# Tuning a nanobody against a cyanobacterial TIGR03792 protein

The starting design is a nanobody that sets all three of its binding loops against a TIGR03792 family protein from Cyanobacteriota. Every structure and change in binding described here is computed, with nothing measured.

Target sequence: MVIEWLTFEMAPEHRERFIQADTEIWTAALSQYSGFVSKEIWIDPARENQVTAVIRWSTREAWKSIPGDALEPVAQRFNQALEFDYEMVESREFQVRRFPTTT

Starting design: EVQLVESGGGLVQPGGSLRLSCAASGFTIDDYFMSWVRQAPGKGLEWIGRIAARFYTSYNPSLKSLVTISRDNSKNTLYLQMNSLRAEDTATYYCARSDTSYSDFDYWGQGTTVTVSS

Predicted starting complex, target first:
């Protein structure tokens, strides 16, 4: 299992609209791929201008095999849906070494 | 070994268009923040824009209407489309890699020179 970790910055008043559009457009598109496991949105209470998306993929190959020309139209729809500026400031990959127990 | 090689520069007439290429080797460009930067003769560096994961792009506001950054992951190549070129767009154009939007560039290409001649 691999984690895609994306951090975005925007004016704090725009965070909720960003999260809603991300769910309606990006999550909806990515959830159609068999390698997609889950997605969470994290807020750091000390950083009001940030939103972090945490996406779990079954394997790196399943994630990285999605064609760029399939994703580019999704990115265009997402950017057209927003009426404000935002910036992706960090993109990281993690490999899950140990999984939580189910108790 | 990480390498970035720009191409597509040359002489162009004012009002013309040009597409620059940056061929990357030794890494996958989709894994990094990739920027275009230019330097006019006798001037400092000017950041043009970048493309990152999810095809997210960010541009210098003064250039946003004139340029488009794109990426072809199958060719591991970054592009800069420039339109309505003017004499002030004469510069050496570089592609550069970084880990984040705010970190220093760790690798640069050699640059490709664009001359806009009236």
């Amino acid at each position: 299992m691999v984690i895609e970790w994306l951090t975005f910055e925007m004016a704090p008043e725009h965070r909720e609209r960003f999260i809603q559009a991300d769910t309606e457009i990006w999550t909806a598109a990515l959830s159609q791929y068999s390698g997609f496991v889950s997605k969470e949105i994290w807020i750091d209470p000390a950083r009001e201008n940030q939103v972090t998306a945490v996406i779990r993929w079954s394997t790196r190959e399943a994630w990285k095999s999605i064609p760029g020309d399939a994703l580019e139209p999704v990115a265009q729809r997402f950017n057209q849906a927003l009426e404000f500026d935002y910036e992706m400031v960090e993109s990281r990959e993690f490999q899950v070494r140990r999984f939580p127990t189910t108790t | 070994e990480v390498q970035l090689v720009e191409s597509g520069g040359g002489l162009v007439q004012p009002g013309g268009s040009l597409r620059l290429s940056c061929a990357a080797s030794g890494f996958t460009i989709d894994d990094y923040f990739m920027s275009w930067v230019r330097q006019a003769p006798g001037k400092g560096l000017e950041w043009i824009g970048r493309i990152a994961a999810r095809f997210y792009t960010s541009y210098n506001p003064s250039l946003k209407s004139l340029v488009t950054i794109s990426r072809d992951n199958s060719k591991n190549t970054l592009y800069l489309q420039m339109n309505s070129l003017r004499a002030e767009d004469t510069a050496t154009y570089y592609c550069a890699r970084s880990d984040t939007s705010y970190s220093d560039f760790d690798y640069w290409g050699q640059g490709t020179t664009v001359t806009v001649s009236s």

Numbering runs sequentially along each chain, without an antibody scheme. Much of the interface follows a target strand from Glu87 to Glu90, met by the binder's Phe33 in CDR1, Arg50, Ala53 and Tyr56 in CDR2, and Thr100 and Ser101 in CDR3. Binder Arg54 reaches toward target Glu4 and Trp26, binder Phe55 leans on a helix, and binder Asp31 forms salt bridges with target Arg60 and Lys64. Each mutant is built from the working design, the best so far, and compared with it.

Mutant 1. Phe33Ile and Ser101Met change two residues on the target strand: Phe33 covers Met88, Val89 and Glu90, while Ser101 hydrogen-bonds to Glu87 and pairs backbones with Val89. The mutant is a poorer predicted binder and cannot be placed reliably. Losing the flat ring or crowding the backbone pairing could be responsible.

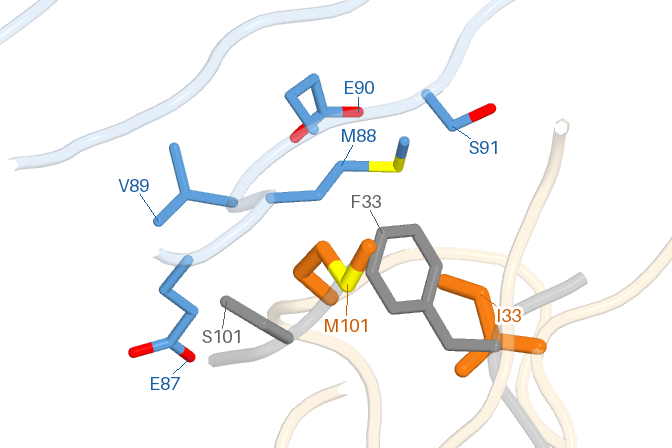
Phe33Ile and Ser101Met, with old side chains in gray, new ones in orange and target Glu87 through Ser91 in blue. Dashes in these pictures mark polar contacts in a single prediction; the text follows the consensus of the predictions, so the two can differ.

Mutant 2. Phe55Gly removes the ring that rests on Gly68, Leu71 and Glu72 of the target helix. This is a far poorer predicted binder, with no dependable pose. A helical glycine leaves a shallow patch that a ring can cover, and that cover is probably missed.

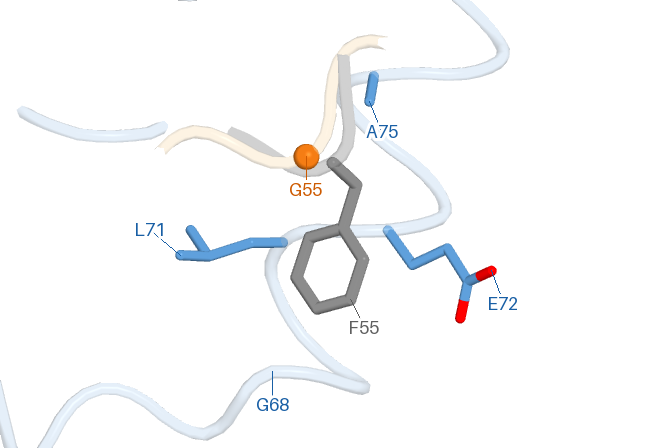
Phe55Gly laid onto the earlier pose, beside target Gly68, Leu71, Glu72 and Ala75.

Mutant 3. Phe55Val shrinks the same helix contact, and Tyr56Met replaces a residue that lies along target Tyr86, Glu87 and Met88 and hydrogen-bonds to the Tyr86 backbone. Together they give a far poorer predicted binder. Its placement is uncertain, and either swap could be the cause.

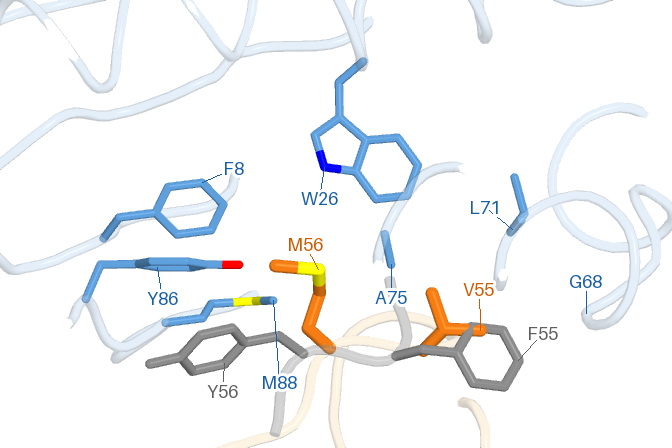
Phe55Val and Tyr56Met, with target residues including Gly68, Leu71, Tyr86 and Met88.

Mutant 4. Phe33Leu and Thr100Leu put leucines where both old residues touch target Glu90, with Phe33 also spanning Met88 and Val89. The result is a far poorer predicted binder that lacks a trustworthy pose. Leucine may fit this strand badly at either position.

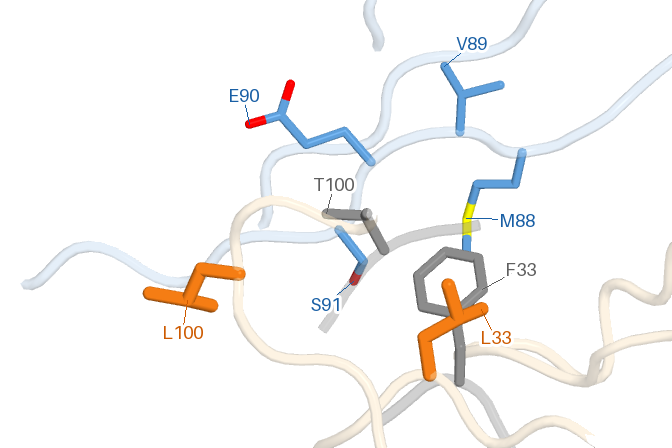
Phe33Leu and Thr100Leu beside target Met88 through Ser91.

Mutant 5. Phe55Leu offers target Gly68, Leu71 and Glu72 a branched hydrophobic side chain in place of the ring. It is a far poorer predicted binder, without a settled placement. Hydrophobicity alone seems insufficient here, and the ring's breadth and flatness probably matter.

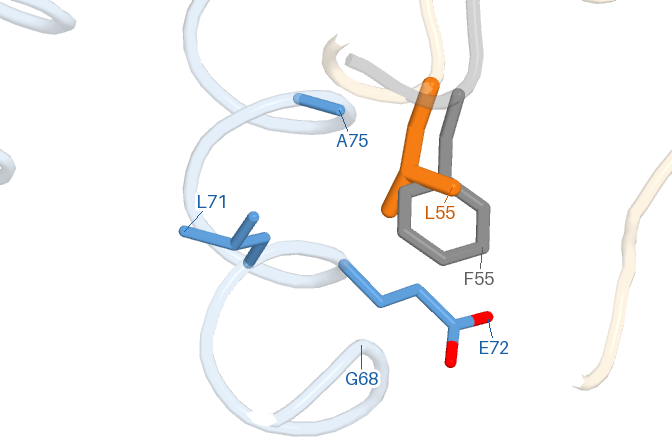
Phe55Leu beside target Gly68, Leu71, Glu72 and Ala75.

Mutant 6. Arg54Lys keeps the positive charge of a residue that pairs with target Glu4, touches Leu6 and Trp26, and sits near the like-charged Lys39. Lysine makes a far poorer predicted binder, and no reliable pose emerges. Arginine's flat, hydrogen-bonding tip may count for more than its charge.

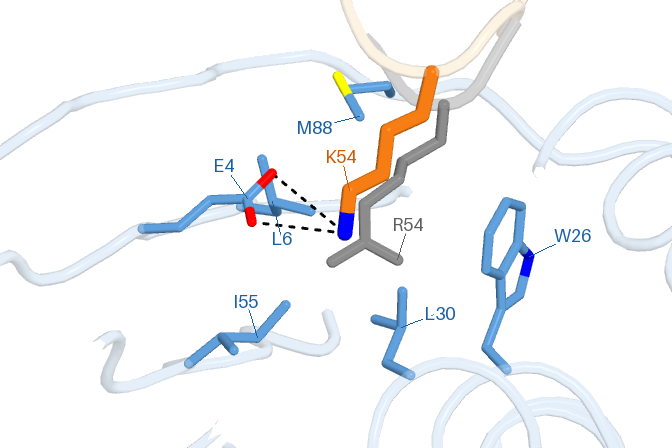
Arg54Lys among target residues including Glu4, Leu6 and Trp26.

Mutant 7. Phe55Tyr adds a hydroxyl to the ring on target Gly68, Leu71 and Glu72. The mutant is a poorer predicted binder. The ring keeps those neighbors, and binder Arg54 picks up target Leu30. Staying aromatic may explain why tyrosine costs less than glycine or leucine, though its hydroxyl finds no evident partner.

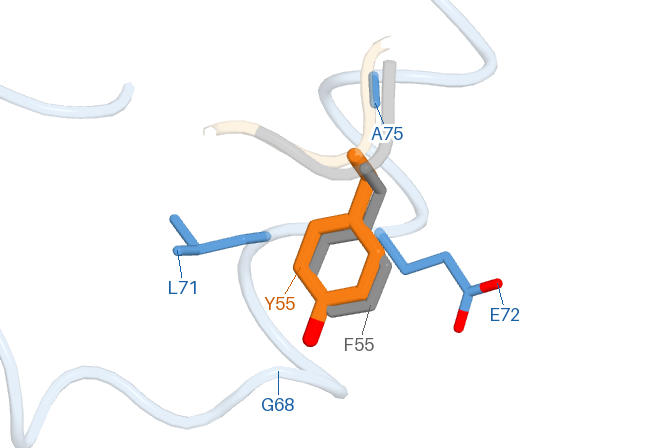
Phe55Tyr with target Gly68, Leu71, Glu72 and Ala75.

Mutant 8. Ala53Glu puts an acid where a methyl group touches target Met88. Predicted binding is about the same, so the starting design remains the working design. Glu53 keeps Met88 and hydrogen-bonds to target Ser91, but approaches the negative Glu4, and binder Ser101 loses its bond to target Glu87. Gains and losses plausibly cancel.

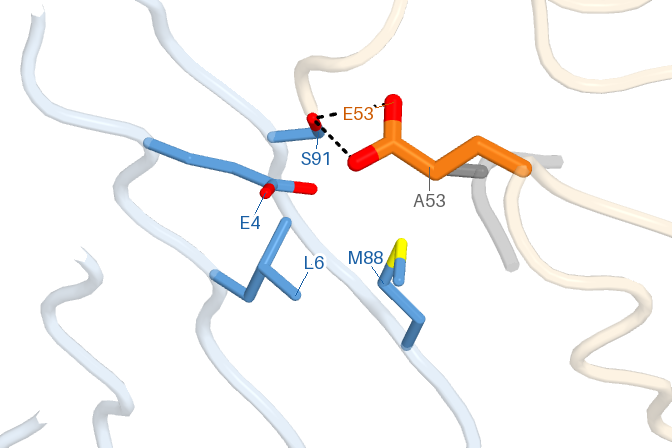
Ala53Glu near target Glu4, Leu6, Met88 and Ser91.

Mutant 9. Ser58Ala takes the hydroxyl from a CDR2 residue that has no lasting contact with the target. This is a far better predicted binder and becomes the working design. Ala58 makes no consistent contact either, and binder Asp31 now lies near the like-charged target Glu93. The contacts do not explain the gain; an effect on loop shape is one possibility.

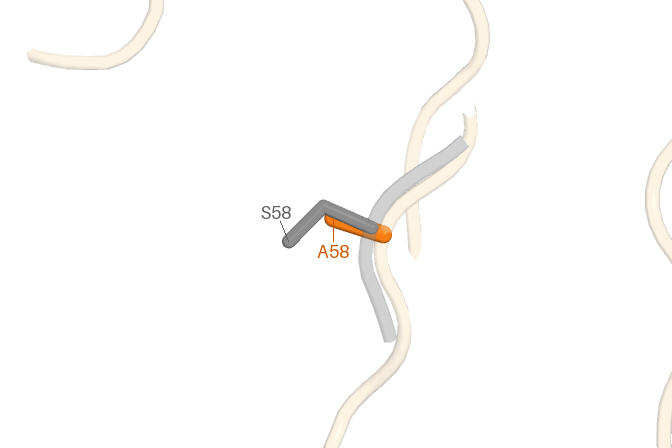
Ser58Ala, with no target residue near enough to draw.

Mutant 10. Phe55Asn makes the contact with the target helix small and polar, while Thr100Tyr enlarges the residue against target Glu90. The pair yields a far poorer predicted binder with an uncertain pose. Earlier swaps cast suspicion on losing Phe55, but Tyr100 may contribute.

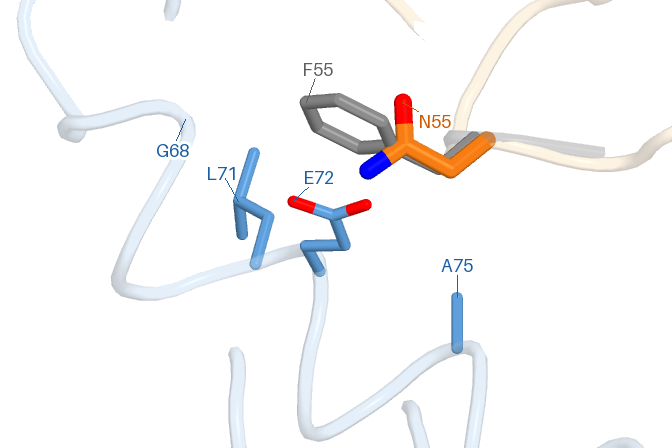
Phe55Asn laid onto the earlier pose, beside target Gly68, Leu71, Glu72 and Ala75.

Mutant 11. Asp30Tyr replaces an acid that forms a salt bridge with target Lys64 in the working design, and Ala53Trp replaces the small residue on target Met88. A far poorer predicted binder results, with no convincing placement. Tryptophan may be too bulky, the salt bridge may be missed, or both.

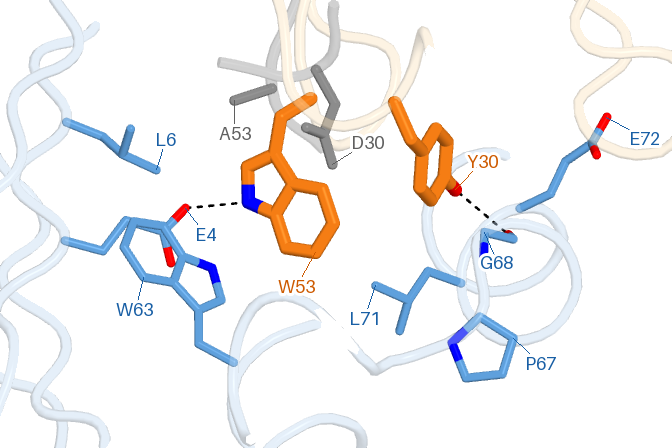
Asp30Tyr and Ala53Trp, with target residues including Glu4, Leu6, Trp63 and Gly68.

Mutant 12. Ser101Trp puts a large ring where serine bonds to target Glu87 and the Val89 backbone. It makes a far poorer predicted binder. Trp101 lies against target Glu90 and Arg92, and the serine's hydrogen bonds are gone. The bulk probably pulls CDR3 out of its pairing with the strand.

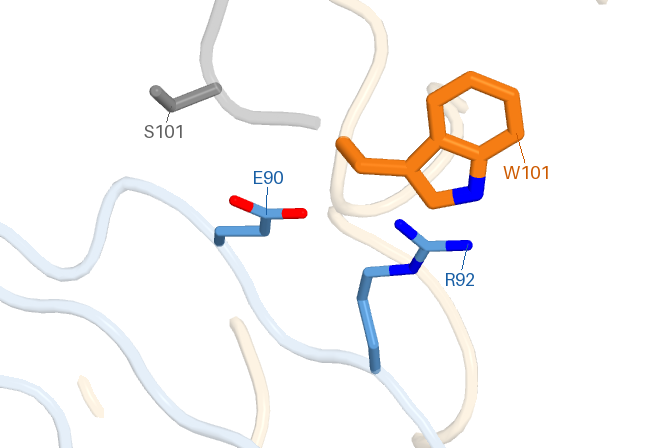
Ser101Trp beside target Glu90 and Arg92, with the old binder laid onto the new pose.

Mutant 13. Arg54Phe comes with Thr100Ser. In the working design, Arg54 touches target Leu6, Trp26 and Met88 and pairs with Asp22, while Thr100 meets target Glu90. The mutant is a far poorer predicted binder. Phe54 nestles among target Glu4, Leu6, Trp26, Leu30, Ile55 and Leu71, but Ser100 only grazes the strand and binder Tyr56 loses its bond to the target backbone. Covering Glu4 without a hydrogen bond could be costly, as could trimming Thr100.

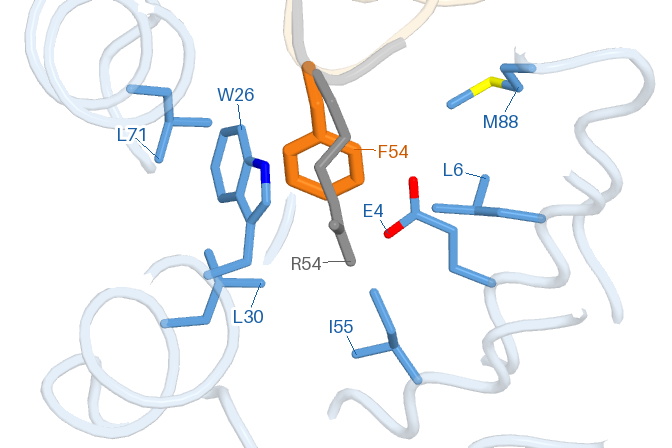
Arg54Phe among target residues including Glu4, Leu6, Trp26 and Leu71.

Mutant 14. Asp30Trp and Tyr56Trp replace, respectively, the partner of target Lys64 and the ring along target Tyr86 to Met88. This gives a far poorer predicted binder whose position is unresolved. Added bulk and lost polar bonds are both plausible causes.

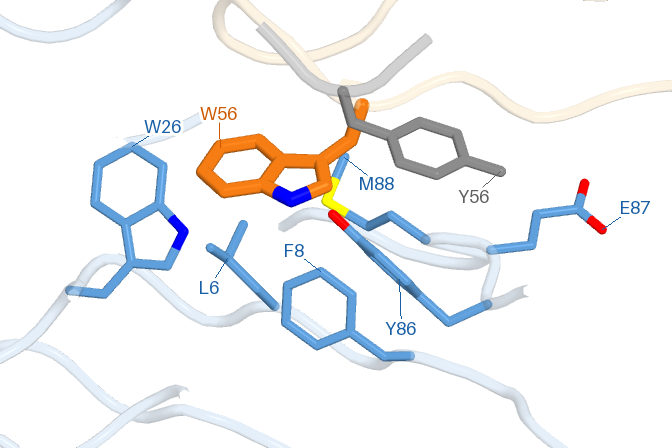
Tyr56Trp, with target residues including Phe8, Trp26, Tyr86 and Met88.

Mutant 15. Arg54Tyr exchanges the arginine by target Leu6, Trp26, Met88 and Asp22 for a neutral ring with a hydroxyl. The mutant is a better predicted binder, and the swap is kept. Tyr54 contacts target Leu6, Trp26, Leu30 and Leu71 and hydrogen-bonds to Glu4. Binder Tyr56 gains target Phe8 and a bond to Trp26, although binder Asp30 and Asp31 lose their bridges to target Lys64 and Arg60, respectively. Tyrosine probably suits a greasy pocket containing an acid, and it removes a positive charge near target Lys39.

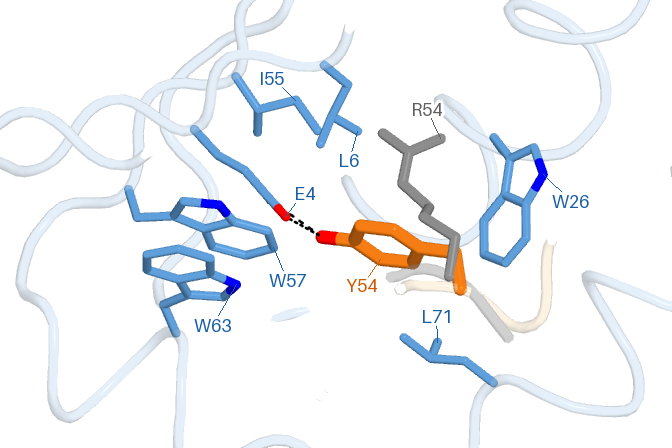
Arg54Tyr among target residues including Glu4, Leu6, Trp26 and Leu71.

Mutant 16. Ala53Pro constrains the backbone where alanine touches target Met88. It is neither a better nor a poorer predicted binder, so alanine stays. Pro53 holds Met88 and binder Ala52 joins it, while binder Ser101 loses a hydrogen bond to the target's Val89 backbone. As with glutamate, the trade looks even.

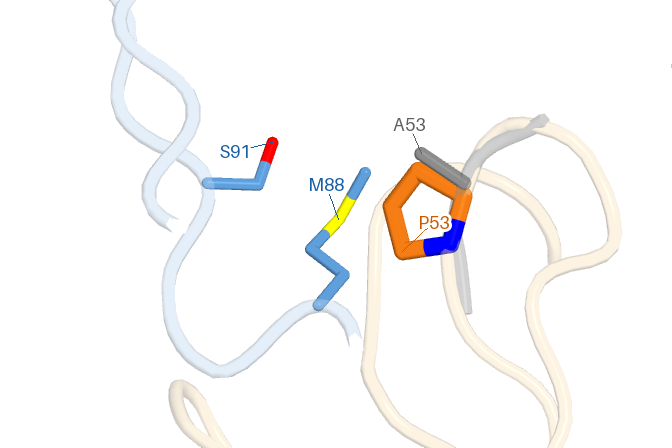
Ala53Pro beside target Met88 and Ser91.

Mutant 17. Tyr56Met, this time alone, replaces a ring that now touches target Phe8, Trp26, Phe78, Tyr86 and Met88 and hydrogen-bonds to Trp26. The outcome is a poorer predicted binder. Methionine reaches most of the same cluster but gives up Phe78 and the hydrogen bond, which may account for the drop.

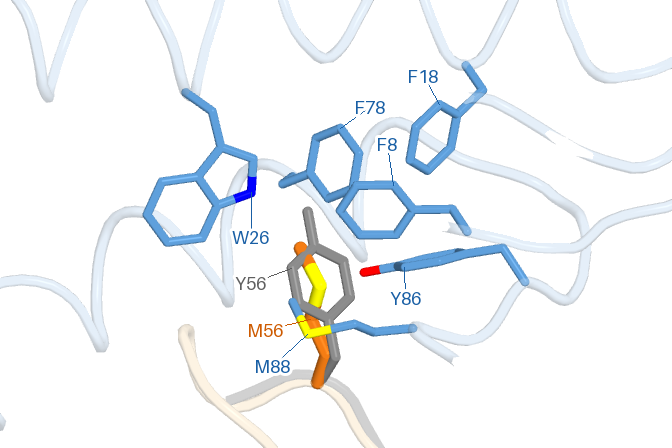
Tyr56Met, with target residues including Phe8, Trp26, Phe78 and Tyr86.

Mutant 18. Asp30Glu lengthens an acid that now only brushes target Gly68, and Tyr56Val shortens the residue reaching target Phe8, Trp26 and Phe78. The pair makes a better predicted binder, and both swaps carry forward. Glu30 still just skims Gly68, while Val56 sits on target Tyr86, Glu87 and Met88. Binder Ala52 gains target Met88, and framework residues Asn73 and Ser74 reach target Asp69. Valine, which favors extended backbones, may seat CDR2 better along the strand, though neither swap is tested alone.

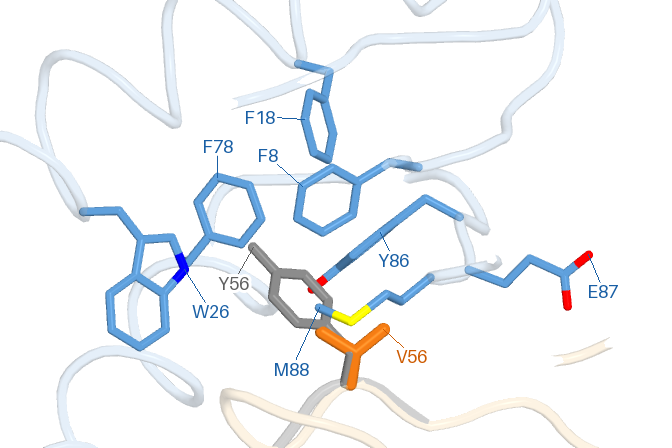
Tyr56Val, with target residues including Trp26, Tyr86, Glu87 and Met88.

Mutant 19. Val56Met puts a long, flexible side chain where valine rests on target Tyr86, Glu87 and Met88. It is a far poorer predicted binder, so valine stays. Met56 extends to target Phe8 and Trp26 and leaves Glu87, and binder Ala52 loses target Met88. With Glu30 unchanged, the difference belongs to position 56. Entering the aromatic cluster without tyrosine's ring and hydrogen bond seems worth less than a compact fit on the strand.

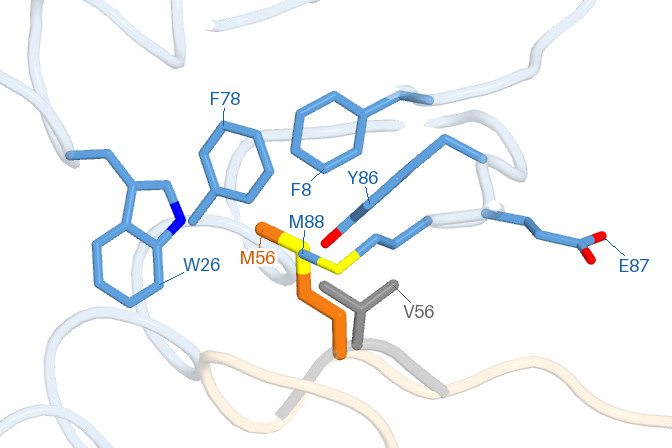
Val56Met, with target residues including Phe8, Trp26, Glu87 and Met88.

The best design overall is mutant 18, a far better predicted binder than the start, with a confidently modelled interface. It carries Asp30Glu, Arg54Tyr, Tyr56Val and Ser58Ala.

Final design: EVQLVESGGGLVQPGGSLRLSCAASGFTIEDYFMSWVRQAPGKGLEWIGRIAAYFVTAYNPSLKSLVTISRDNSKNTLYLQMNSLRAEDTATYYCARSDTSYSDFDYWGQGTTVTVSS

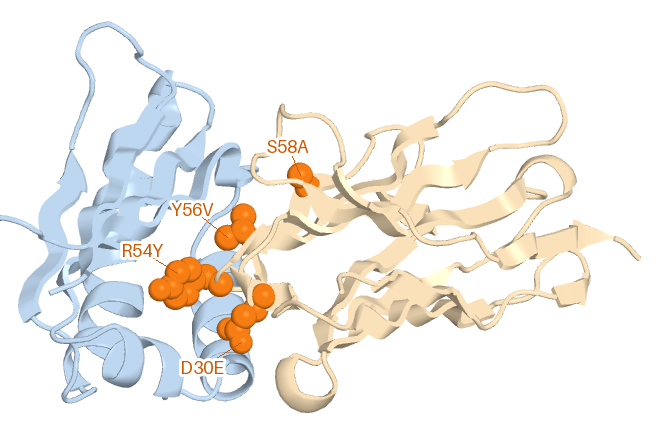
The final complex, with the target in pale blue, the binder in pale orange and side chains changed from the start as orange spheres.

What does this target want from a binder? The predictions favor an interface centered on CDR2. At binder position 54 they favor tyrosine, with a ring for the target's Leu6 and Trp26 pocket and a hydroxyl for Glu4. At 55 they favor phenylalanine against the helix, ahead of every replacement tried. At 56, compact valine does best, at least alongside Glu30, and at 58 alanine is strongly preferred to serine for reasons the contacts leave open.

Along the target strand, the favored design keeps binder Phe33, the salt bridge from binder Arg50 to target Glu87, and a small Ser101 that pairs backbones with target Val89. Binder position 53 tolerates glutamate or proline without gain. The predictions argue against lysine at 54, losing the ring at 55, methionine at 56 and tryptophan at 101. Large aromatics at 30 and 53, tryptophan at 56, phenylalanine at 54 and swaps at 33 and 100 also deserve caution, though each was tried only in a pair.